Substitutions in a minibinder against a maleate cis-trans isomerase family protein

The surface this binder covers on its target, a maleate cis-trans isomerase family protein, has two main parts. One is a largely hydrophobic face of helices and loops, where the binder lays its two helices. The other lies along a strand and a neighboring helix, and receives the binder's C-terminal tail. Every structure and binding effect described here is predicted by computation, and none is measured.

Target sequence: MKYTSPAHASIVALRQLNAKRIALLSPYELALHRLLPPFLRENGFEISADGTFATSSGTENNKLHRDSIFTAAKELVRHNSPDALFMSCTAMPIVPHIETLEREIGIPVISSTQAMAWDALRLIGYTRPINGFGRLLASPRL

Starting binder, 78 residues: MKKLSKKEREEEIKILESFIKKVDEIYEEAKEESDYSEDDLELLANALDSLQEELEKYEDDEDEKRYKEAKDAKFYFN

Predicted complex (target, then binder):
């Protein structure tokens, strides 16, 4: 029937934006992070650049400062002309910053949490744009 | 170096709460409409759960000694 998950929603969202070359940012330890580029390539994307904060797995230590996220994102998107930035993980508190970051880097930004909300709305047929949370949600879902 | 200010955190919470409110309004409308199935409602409920989990990360500010300023964290790219 109808189904989505953070990983599935993110792939569908990137395709909706017609993104081909992805900058990839995560907070994951290096070993876990390294699983993401092959996953995206298997789904038809090129990786322009990727990086991680390699933070500890504890939720008490998982808060990243907005400035650190923005600095890393801006560095990643300087390489190899990405079409979109994918921020993989709900452990990074990025939804409130998506619109501002898109304005600063000039390309769409996708978070796993944003994409899941977007895909749920798409699958139920809710087509009205939602402004303030990035280009993905601001676009009509047809 | 620089901590996330209390004012900045409060503003981030407000923005996320406004998004949650909008998705919740859609969910409540869908509950009253015969055009939306139980599967549709579950999709929206799962999206709301994900947003609430993110909100909880912003609301955990009771112990600054546990708060880690990630501005000094190394970023490993390429």
């Amino acid at each position: 029937m109808k189904y989505t998950s953070p990983a599935h929603a993110s792939i569908v969202a990137l395709r909706q934006l017609n993104a081909k070359r992805i900058a990839l940012l995560s907070p994951y330890e290096l070993a876990l992070h390294r699983l993401l580029p092959p996953f995206l390539r298997e789904n038809g994307f090129e990786i322009s650049a990727d990086g991680t904060f390699a933070t500890s797995s504890g939720t008490e230590n998982n808060k990243l400062h907005r400035d650190s996220i923005f600095t890393a994102a801006k560095e990643l998107v300087r390489h190899n002309s990405p079409d979109a930035l994918f921020m993989s993980c709900t452990a990074m508190p990025i939804v409130p910053h998506i619109e501002t970051l898109e304005r600063e880097i000039g390309i769409p930004v996708i978070s796993s949490t944003q994409a899941m909300a977007w895909d749920a709305l798409r699958l139920i047929g809710y087509t009205r744009p939602i402004n303030g949370f990035g280009r993905l949600l601001a676009s009509p879902r047809l | 170096m620089k901590k996330l200010s209390k004012k900045e955190r409060e503003e981030e919470i407000k923005i996320l709460e406004s998004f949650i409110k909008k998705v919740d309004e859609i969910y409540e409308e869908a509950k009253e409409e015969s055009d939306y199935s139980e599967d549709d409602l579950e999709l929206l409920a799962n999206a709301l759960d994900s947003l609430q989990e993110e909100l909880e990360k912003y609301e955990d500010d009771e112990d600054e000694k546990r708060y880690k300023e990630a501005k000094d964290a190394k970023f490993y790219f390429n």

Each mutant is made from, and compared with, the parent sequence, meaning the best design up to that point. Substitutions are always in the binder, and they carry forward only when a mutant becomes the new parent.

1. Q: What does K3R+A47H do to the starting binder?
A: The pair is predicted to be damaging and is dropped. In the parent, K3 in the first loop has no lasting target contact, while A47 in helix 2 rests against target A117. The mutant cannot be placed reliably on the target, so its contacts are unknown. Histidine may be too bulky where two alanines meet, but its effect is not isolated.

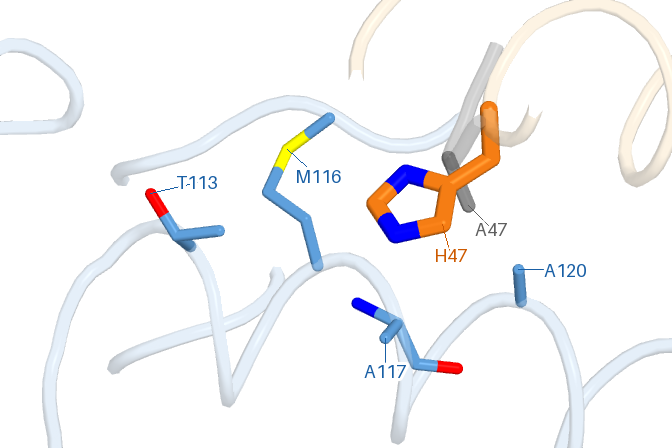
A47H near target T113, M116, A117 and A120, with the old side chain gray, the new one orange and target residues blue. These views use one predicted model apiece and draw its polar contacts as dashes; the text goes by what most predictions agree on, which may be fewer bonds.

2. Q: How does E12I+L44A fare?
A: Predicted affinity is lower, and the parent stays. E12 in helix 1 originally touches target P96 and hydrogen-bonds to target H97, while L44 in helix 2 leans on target I124. No trustworthy arrangement emerges for the mutant complex. Isoleucine cannot make a side-chain hydrogen bond and alanine offers less hydrophobic surface, so either substitution could be responsible.

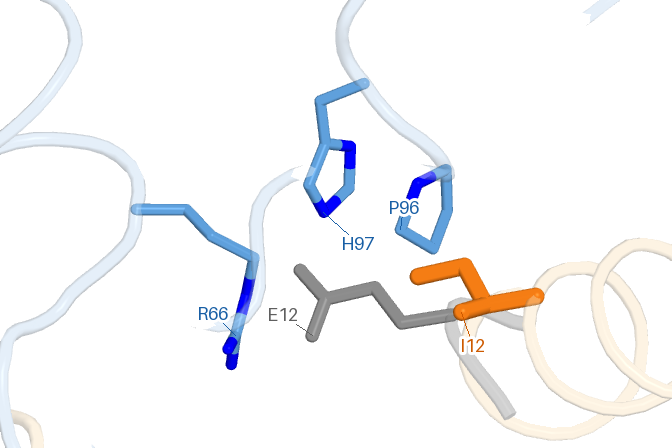
E12I with target R66, P96 and H97.

3. Q: What happens with K57V?
A: This mutant is expected to be a much stronger binder and becomes the parent sequence. K57 in helix 2 lies against target A91, and valine keeps that contact while adding target K63. A compact, uncharged side chain plausibly suits a spot near a target lysine better than another positive charge does. The gain comes even though binder E54 loses its packing against target P93, and binder Y58 its hydrogen bond to that residue's backbone.

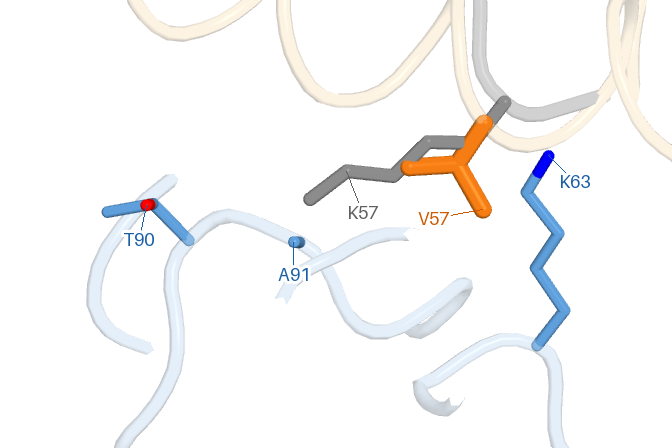
K57V with target K63, T90 and A91.

4. Q: What is the effect of K68P+F77L?
A: The pair is predicted to be tolerated, without benefit, and is not kept. Binder loop position 68 has no persistent target contact in either form. In the tail, F77 touches target E75 and L76, whereas leucine touches target L76 and H79, and binder Y76 picks up target F53. An aromatic ring therefore seems dispensable at position 77.

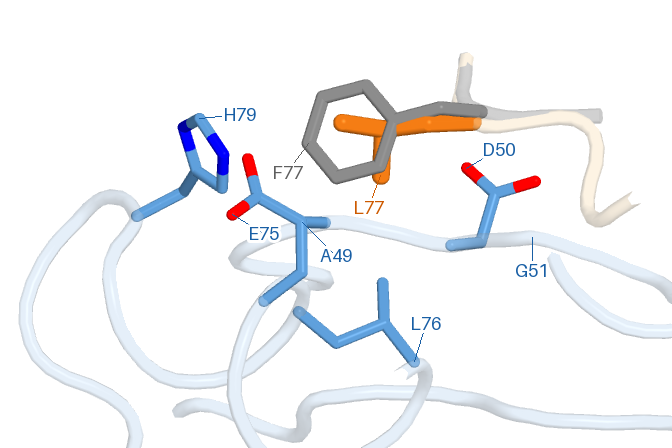
F77L with target A49, D50, G51, E75, L76 and H79.

5. Q: How does D39E compare with the parent?
A: Predicted affinity is about the same, so the parent stands. Both aspartate and glutamate at this helix 2 position only graze target M1 and K2, and the extra length apparently adds little. Binder Y76 gains contact with target F53, to no evident advantage.

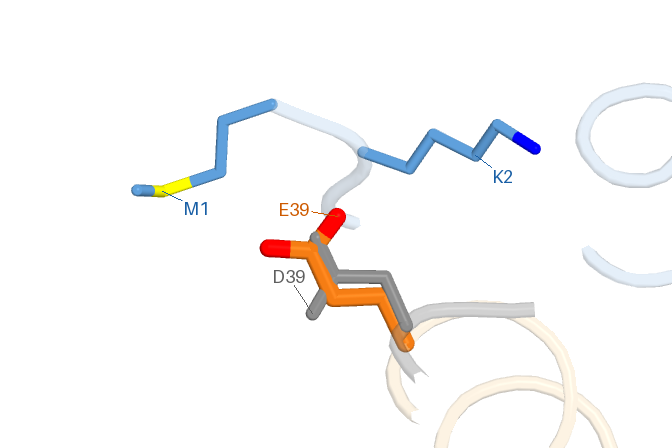
D39E beside target M1 and K2.

6. Q: What follows from L16A?
A: It is computed to be strongly unfavorable and is discarded. L16 in helix 1 sits against target V95, while alanine loses that contact and merely brushes target P96. Binder F19 also loses target I130, and a restored hydrogen bond from binder Y58 to the backbone of target P93 does not compensate. Shortening the leucine probably leaves a gap in the hydrophobic interface.

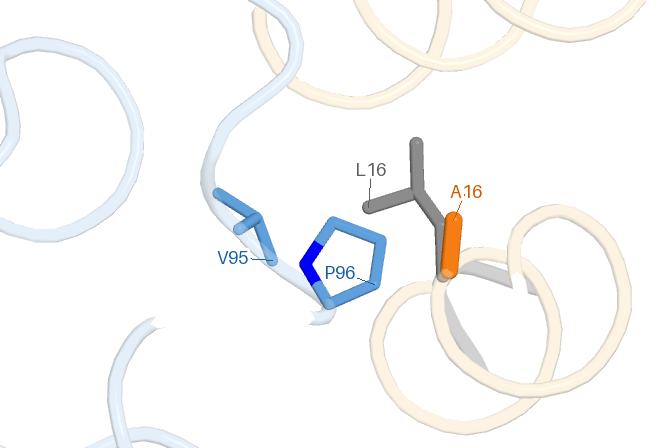
L16A with target V95 and P96.

7. Q: What does A70E do?
A: It is predicted to be neutral and is not adopted. In the binder's tail, the backbone of A70 hydrogen-bonds to target S68. Glutamate gives up that bond and sits near the like charge of target E60, while binder Y76 gains target F53. A flexible, solvent-exposed loop may be able to absorb the repulsion.

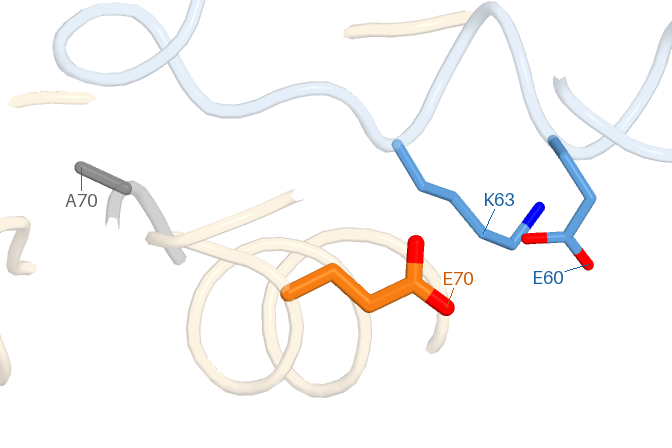
A70E with target E60 and K63, the old binder overlaid on the new pose.

8. Q: How does E12Q+Y76F turn out?
A: Predicted affinity is far lower, and the parent is retained. Glutamine touches target P96 and H97 but lacks the glutamate's hydrogen bond to H97. In the tail, phenylalanine preserves the backbone hydrogen bond with target T52 and the contact with target A54, but exchanges target L30 for F53. Elsewhere, binder D40 gains packing against target K2, and binder Y58 bonds to the backbone of target P93. Losing the H97 bond or the tyrosine hydroxyl could each matter, and this mutant cannot separate them.

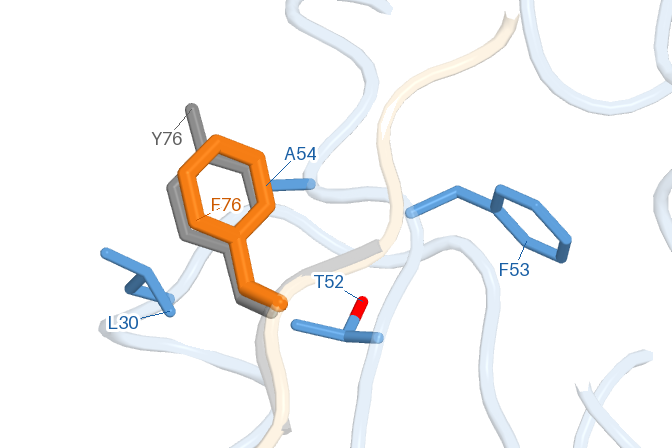
Y76F with target L30, T52, F53 and A54.

9. Q: What about L44E+Y76F?
A: This mutant is expected to be a weaker binder and is set aside. Glutamate loses the leucine's contact with target I124, and F76 holds on to target L30 but loses target A54 and the backbone bond with target T52. Binder Y36 and A47 part from target I124 and A117 respectively, while binder Y27 settles against target A120 and L121. A charge probably suits this hydrophobic patch poorly, although Y76F, shared with the previous mutant, may also contribute.

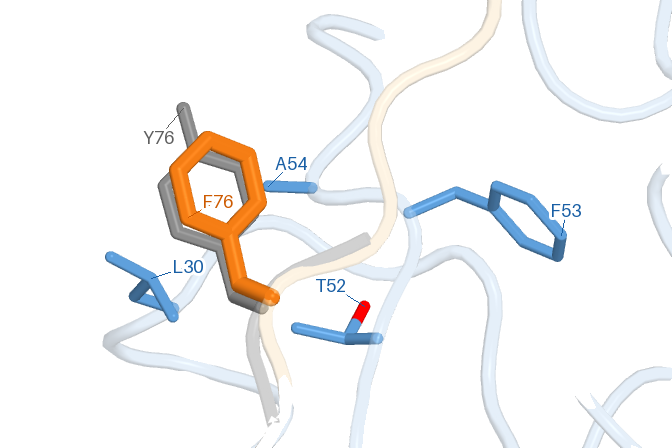
Y76F among target L30, T52, F53 and A54.

10. Q: What is the result of F19L+K71D?
A: The pair is predicted to be advantageous, and both substitutions join K57V in the parent sequence. F19 in helix 1 contacts target V95, A117, I130, F133 and L137, of which leucine keeps F133 and L137. Binder loop position 71 has no stable target contact before or after. Along helix 2, binder S50 gains target M116 and binder E53 hydrogen-bonds to target T90, while binder A47 leaves target A117. The smaller leucine may let the helices settle differently, but the charge reversal could also help, so neither earns sole credit.

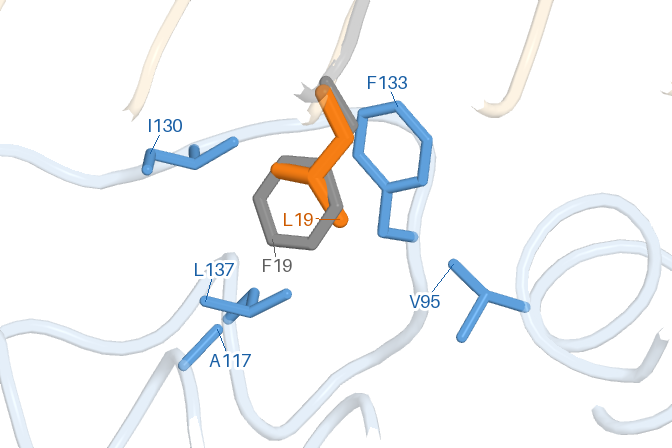
F19L with target V95, A117, I130, F133 and L137.

11. Q: How does K74E fare?
A: Predicted affinity is essentially unchanged, and the substitution is not kept. Either side chain at this tail position only skims target T52 and F53. Binder E8 and E12 form new salt bridges with target R66, but exposed ion pairs compete with water, which may be why no benefit appears.

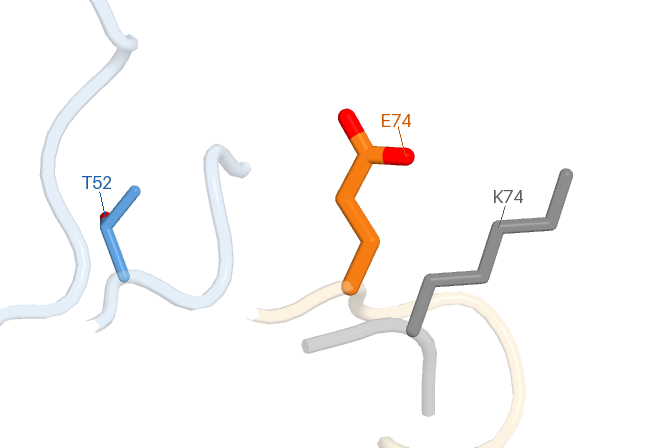
K74E beside target T52.

12. Q: What happens with N46R+K74E?
A: The combination is computed to be neither favorable nor unfavorable, leaving the parent in place. N46 in helix 2 hardly reaches target M116, whereas arginine lies against target Y3. Binder position 74 remains marginal. Target R66 gains packing from binder L4 and salt bridges with binder E8 and E12, while binder I15 loses target F133. These changes may offset one another.

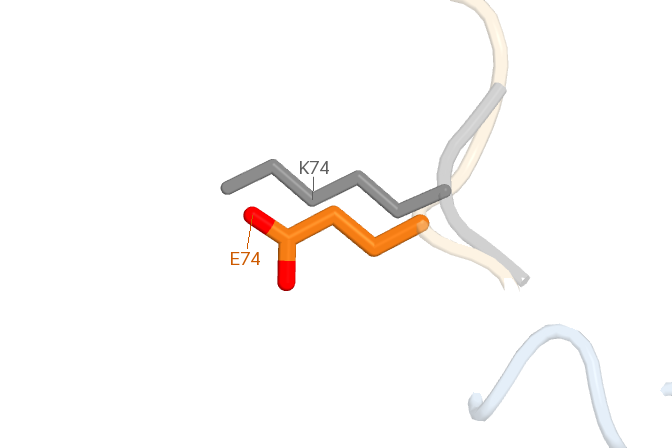
K74E, with no target residue near enough to be drawn.

13. Q: What does D39E do in the current parent?
A: It is again predicted to be tolerated, and again is not carried forward. This time glutamate hydrogen-bonds to the backbone of target K2, which aspartate only grazes. Meanwhile binder E53 loses its bond to target T90, and binder E54 and Y76 lose target M92 and L30 respectively. A new hydrogen bond need not improve the interface as a whole.

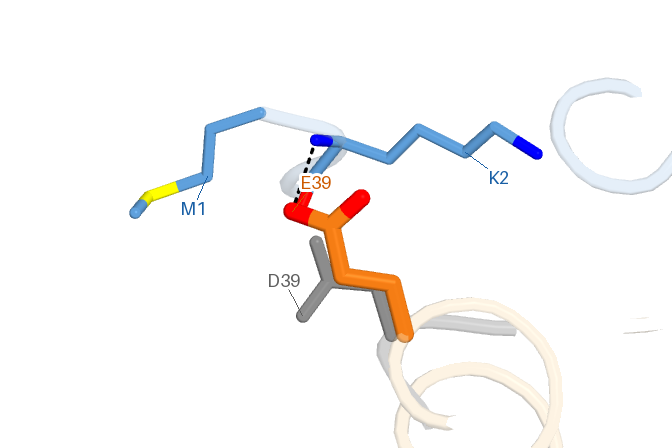
D39E with target M1 and K2.

14. Q: What is the effect of E12D?
A: The mutant is expected to bind about as well as the parent, which stays. Aspartate preserves both the hydrogen bond and the packing with target H97, and binder K22 gains target I130. This fits a preference for an acid of either length here, although the isoleucine and glutamine variants each come with a second substitution and cannot prove it.

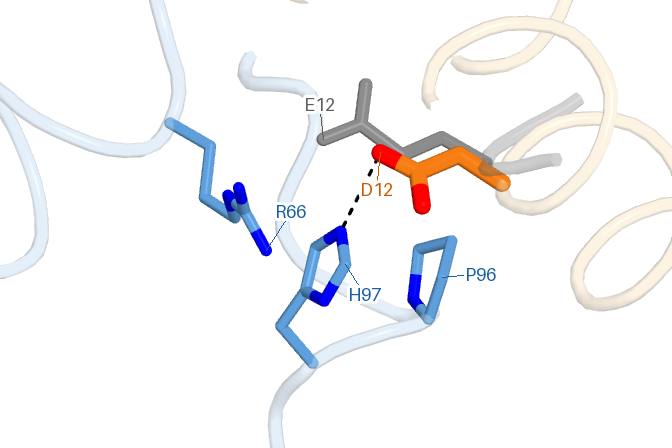
E12D with target R66, P96 and H97.

15. Q: How does D39E+F77P compare?
A: Predicted affinity stays level, and neither substitution is retained. Binder position 39 still makes only glancing contact with target M1 and K2. Proline gives up the phenylalanine's packing against target E75 and L76 and just brushes target D50 and G51, while binder Y76 loses target L30. Together with the leucine variant, this suggests that the side chain at binder position 77 contributes little.

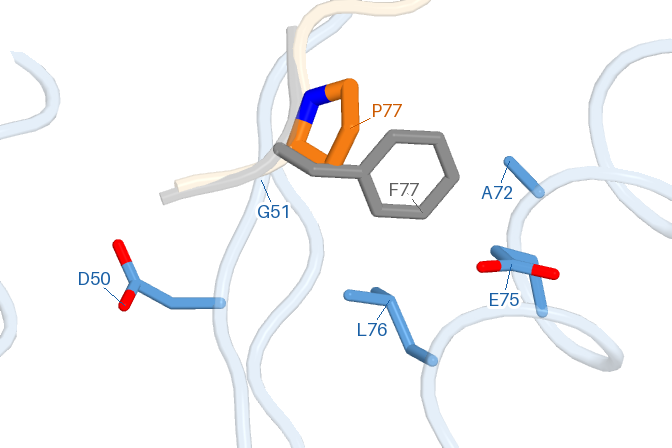
F77P with target D50, G51, A72, E75 and L76.

16. Q: What does E54S do?
A: It is computed to be unfavorable, so the parent keeps its glutamate. E54 in helix 2 nestles against target M92, V95 and T113, and hydrogen-bonds to T113 and to the backbone of target I94 and V95. Serine scarcely reaches target T90 and T113. Binder S50, E53 and V57 also lose their respective contacts with target M116, T90 and A91. A carboxylate is well suited to accept bonds from backbone amides, and serine is probably too short to anchor the helix in the same way.

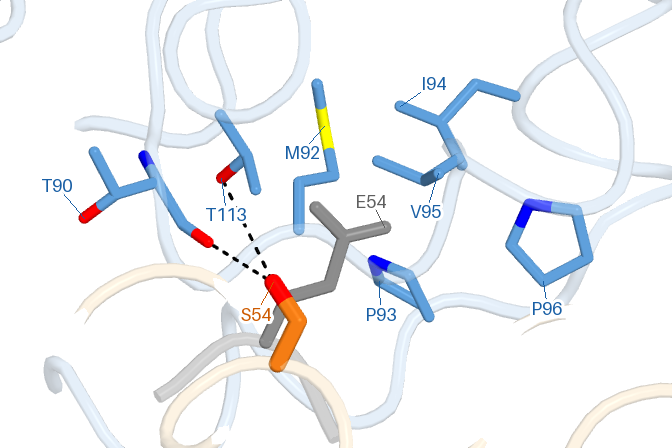
E54S with target T90, M92, P93, I94, V95, P96 and T113.

17. Q: How does R66N+A70D turn out?
A: The pair is predicted to be tolerated but no better, and the parent remains. Binder R66 lies against target E60 and binder A70 lightly touches target S68, whereas neither replacement keeps a regular contact. Binder Y76 also loses target L30. This stretch of the binder's loop appears to be peripheral.

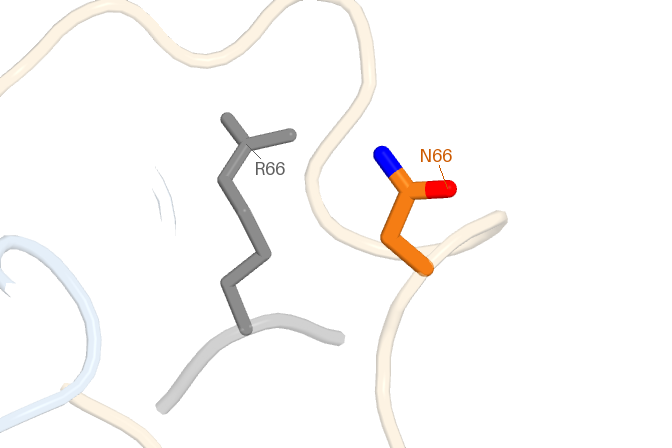
R66N, with the old binder overlaid on the new pose and no target residue close enough to be drawn.

18. Q: What follows from E59D?
A: Predicted affinity is much the same, and the substitution is not taken up. Neither acid at this loop position engages the target consistently, and the charge is conserved. Binder Y58 loses its contact with target P93 at no apparent cost.

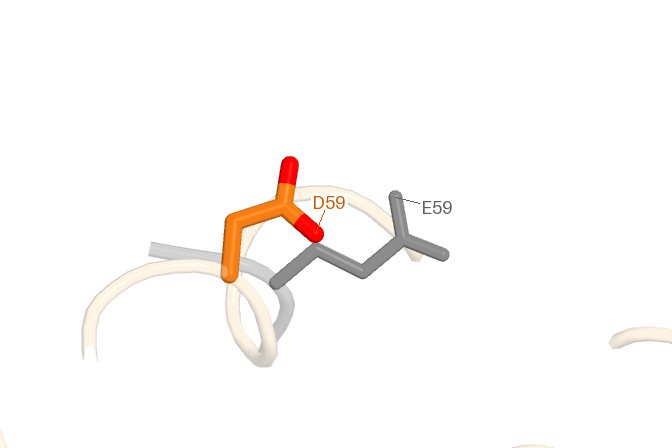
E59D, with no target residue within drawing range.

The best design overall carries F19L+K57V+K71D. Its interface is modelled with confidence, and its predicted affinity is far higher than that of the starting binder.

Final sequence: MKKLSKKEREEEIKILESLIKKVDEIYEEAKEESDYSEDDLELLANALDSLQEELEVYEDDEDEKRYKEADDAKFYFN

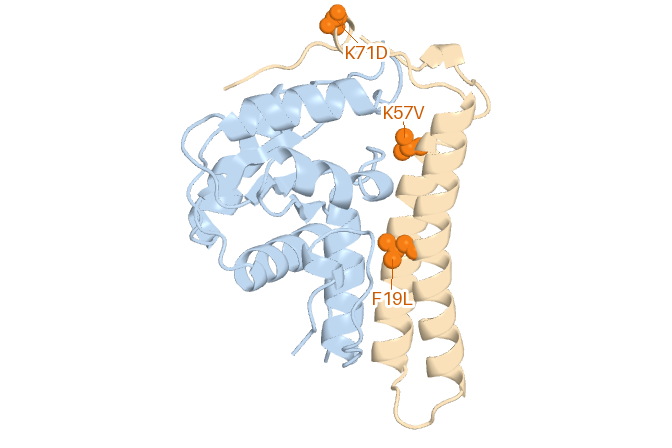
The whole final complex, with the target pale blue, the binder pale orange and the side chains that differ from the start as orange spheres.

What, then, does this target want from a binder? The predictions favor hydrophobic helical packing secured by a few polar anchors. Single substitutions give the clearest evidence, supporting leucine over alanine at binder position 16 against target V95, glutamate over serine at 54 to reach the backbone of target I94 and V95, and valine over lysine at 57 beside target A91.

Paired substitutions point less firmly to a small residue at binder position 47, an acid at 12 facing target H97, a sizable hydrophobic residue at 44 against target I124, and tyrosine at 76. Binder L19 and D71 are favored together. Binder L43 and F75 are extensively packed against the target and look worth preserving, though neither is varied.

The predictions argue against trimming binder L16 or E54 or restoring lysine at 57, and more tentatively against bulk at 47, charge at 44, or removing the acid at 12 or the hydroxyl at 76. Binder positions 39, 46, 59, 66, 68, 70, 74 and 77 accept the substitutions tried, but extra salt bridges or hydrogen bonds around the rim bring no predicted gain.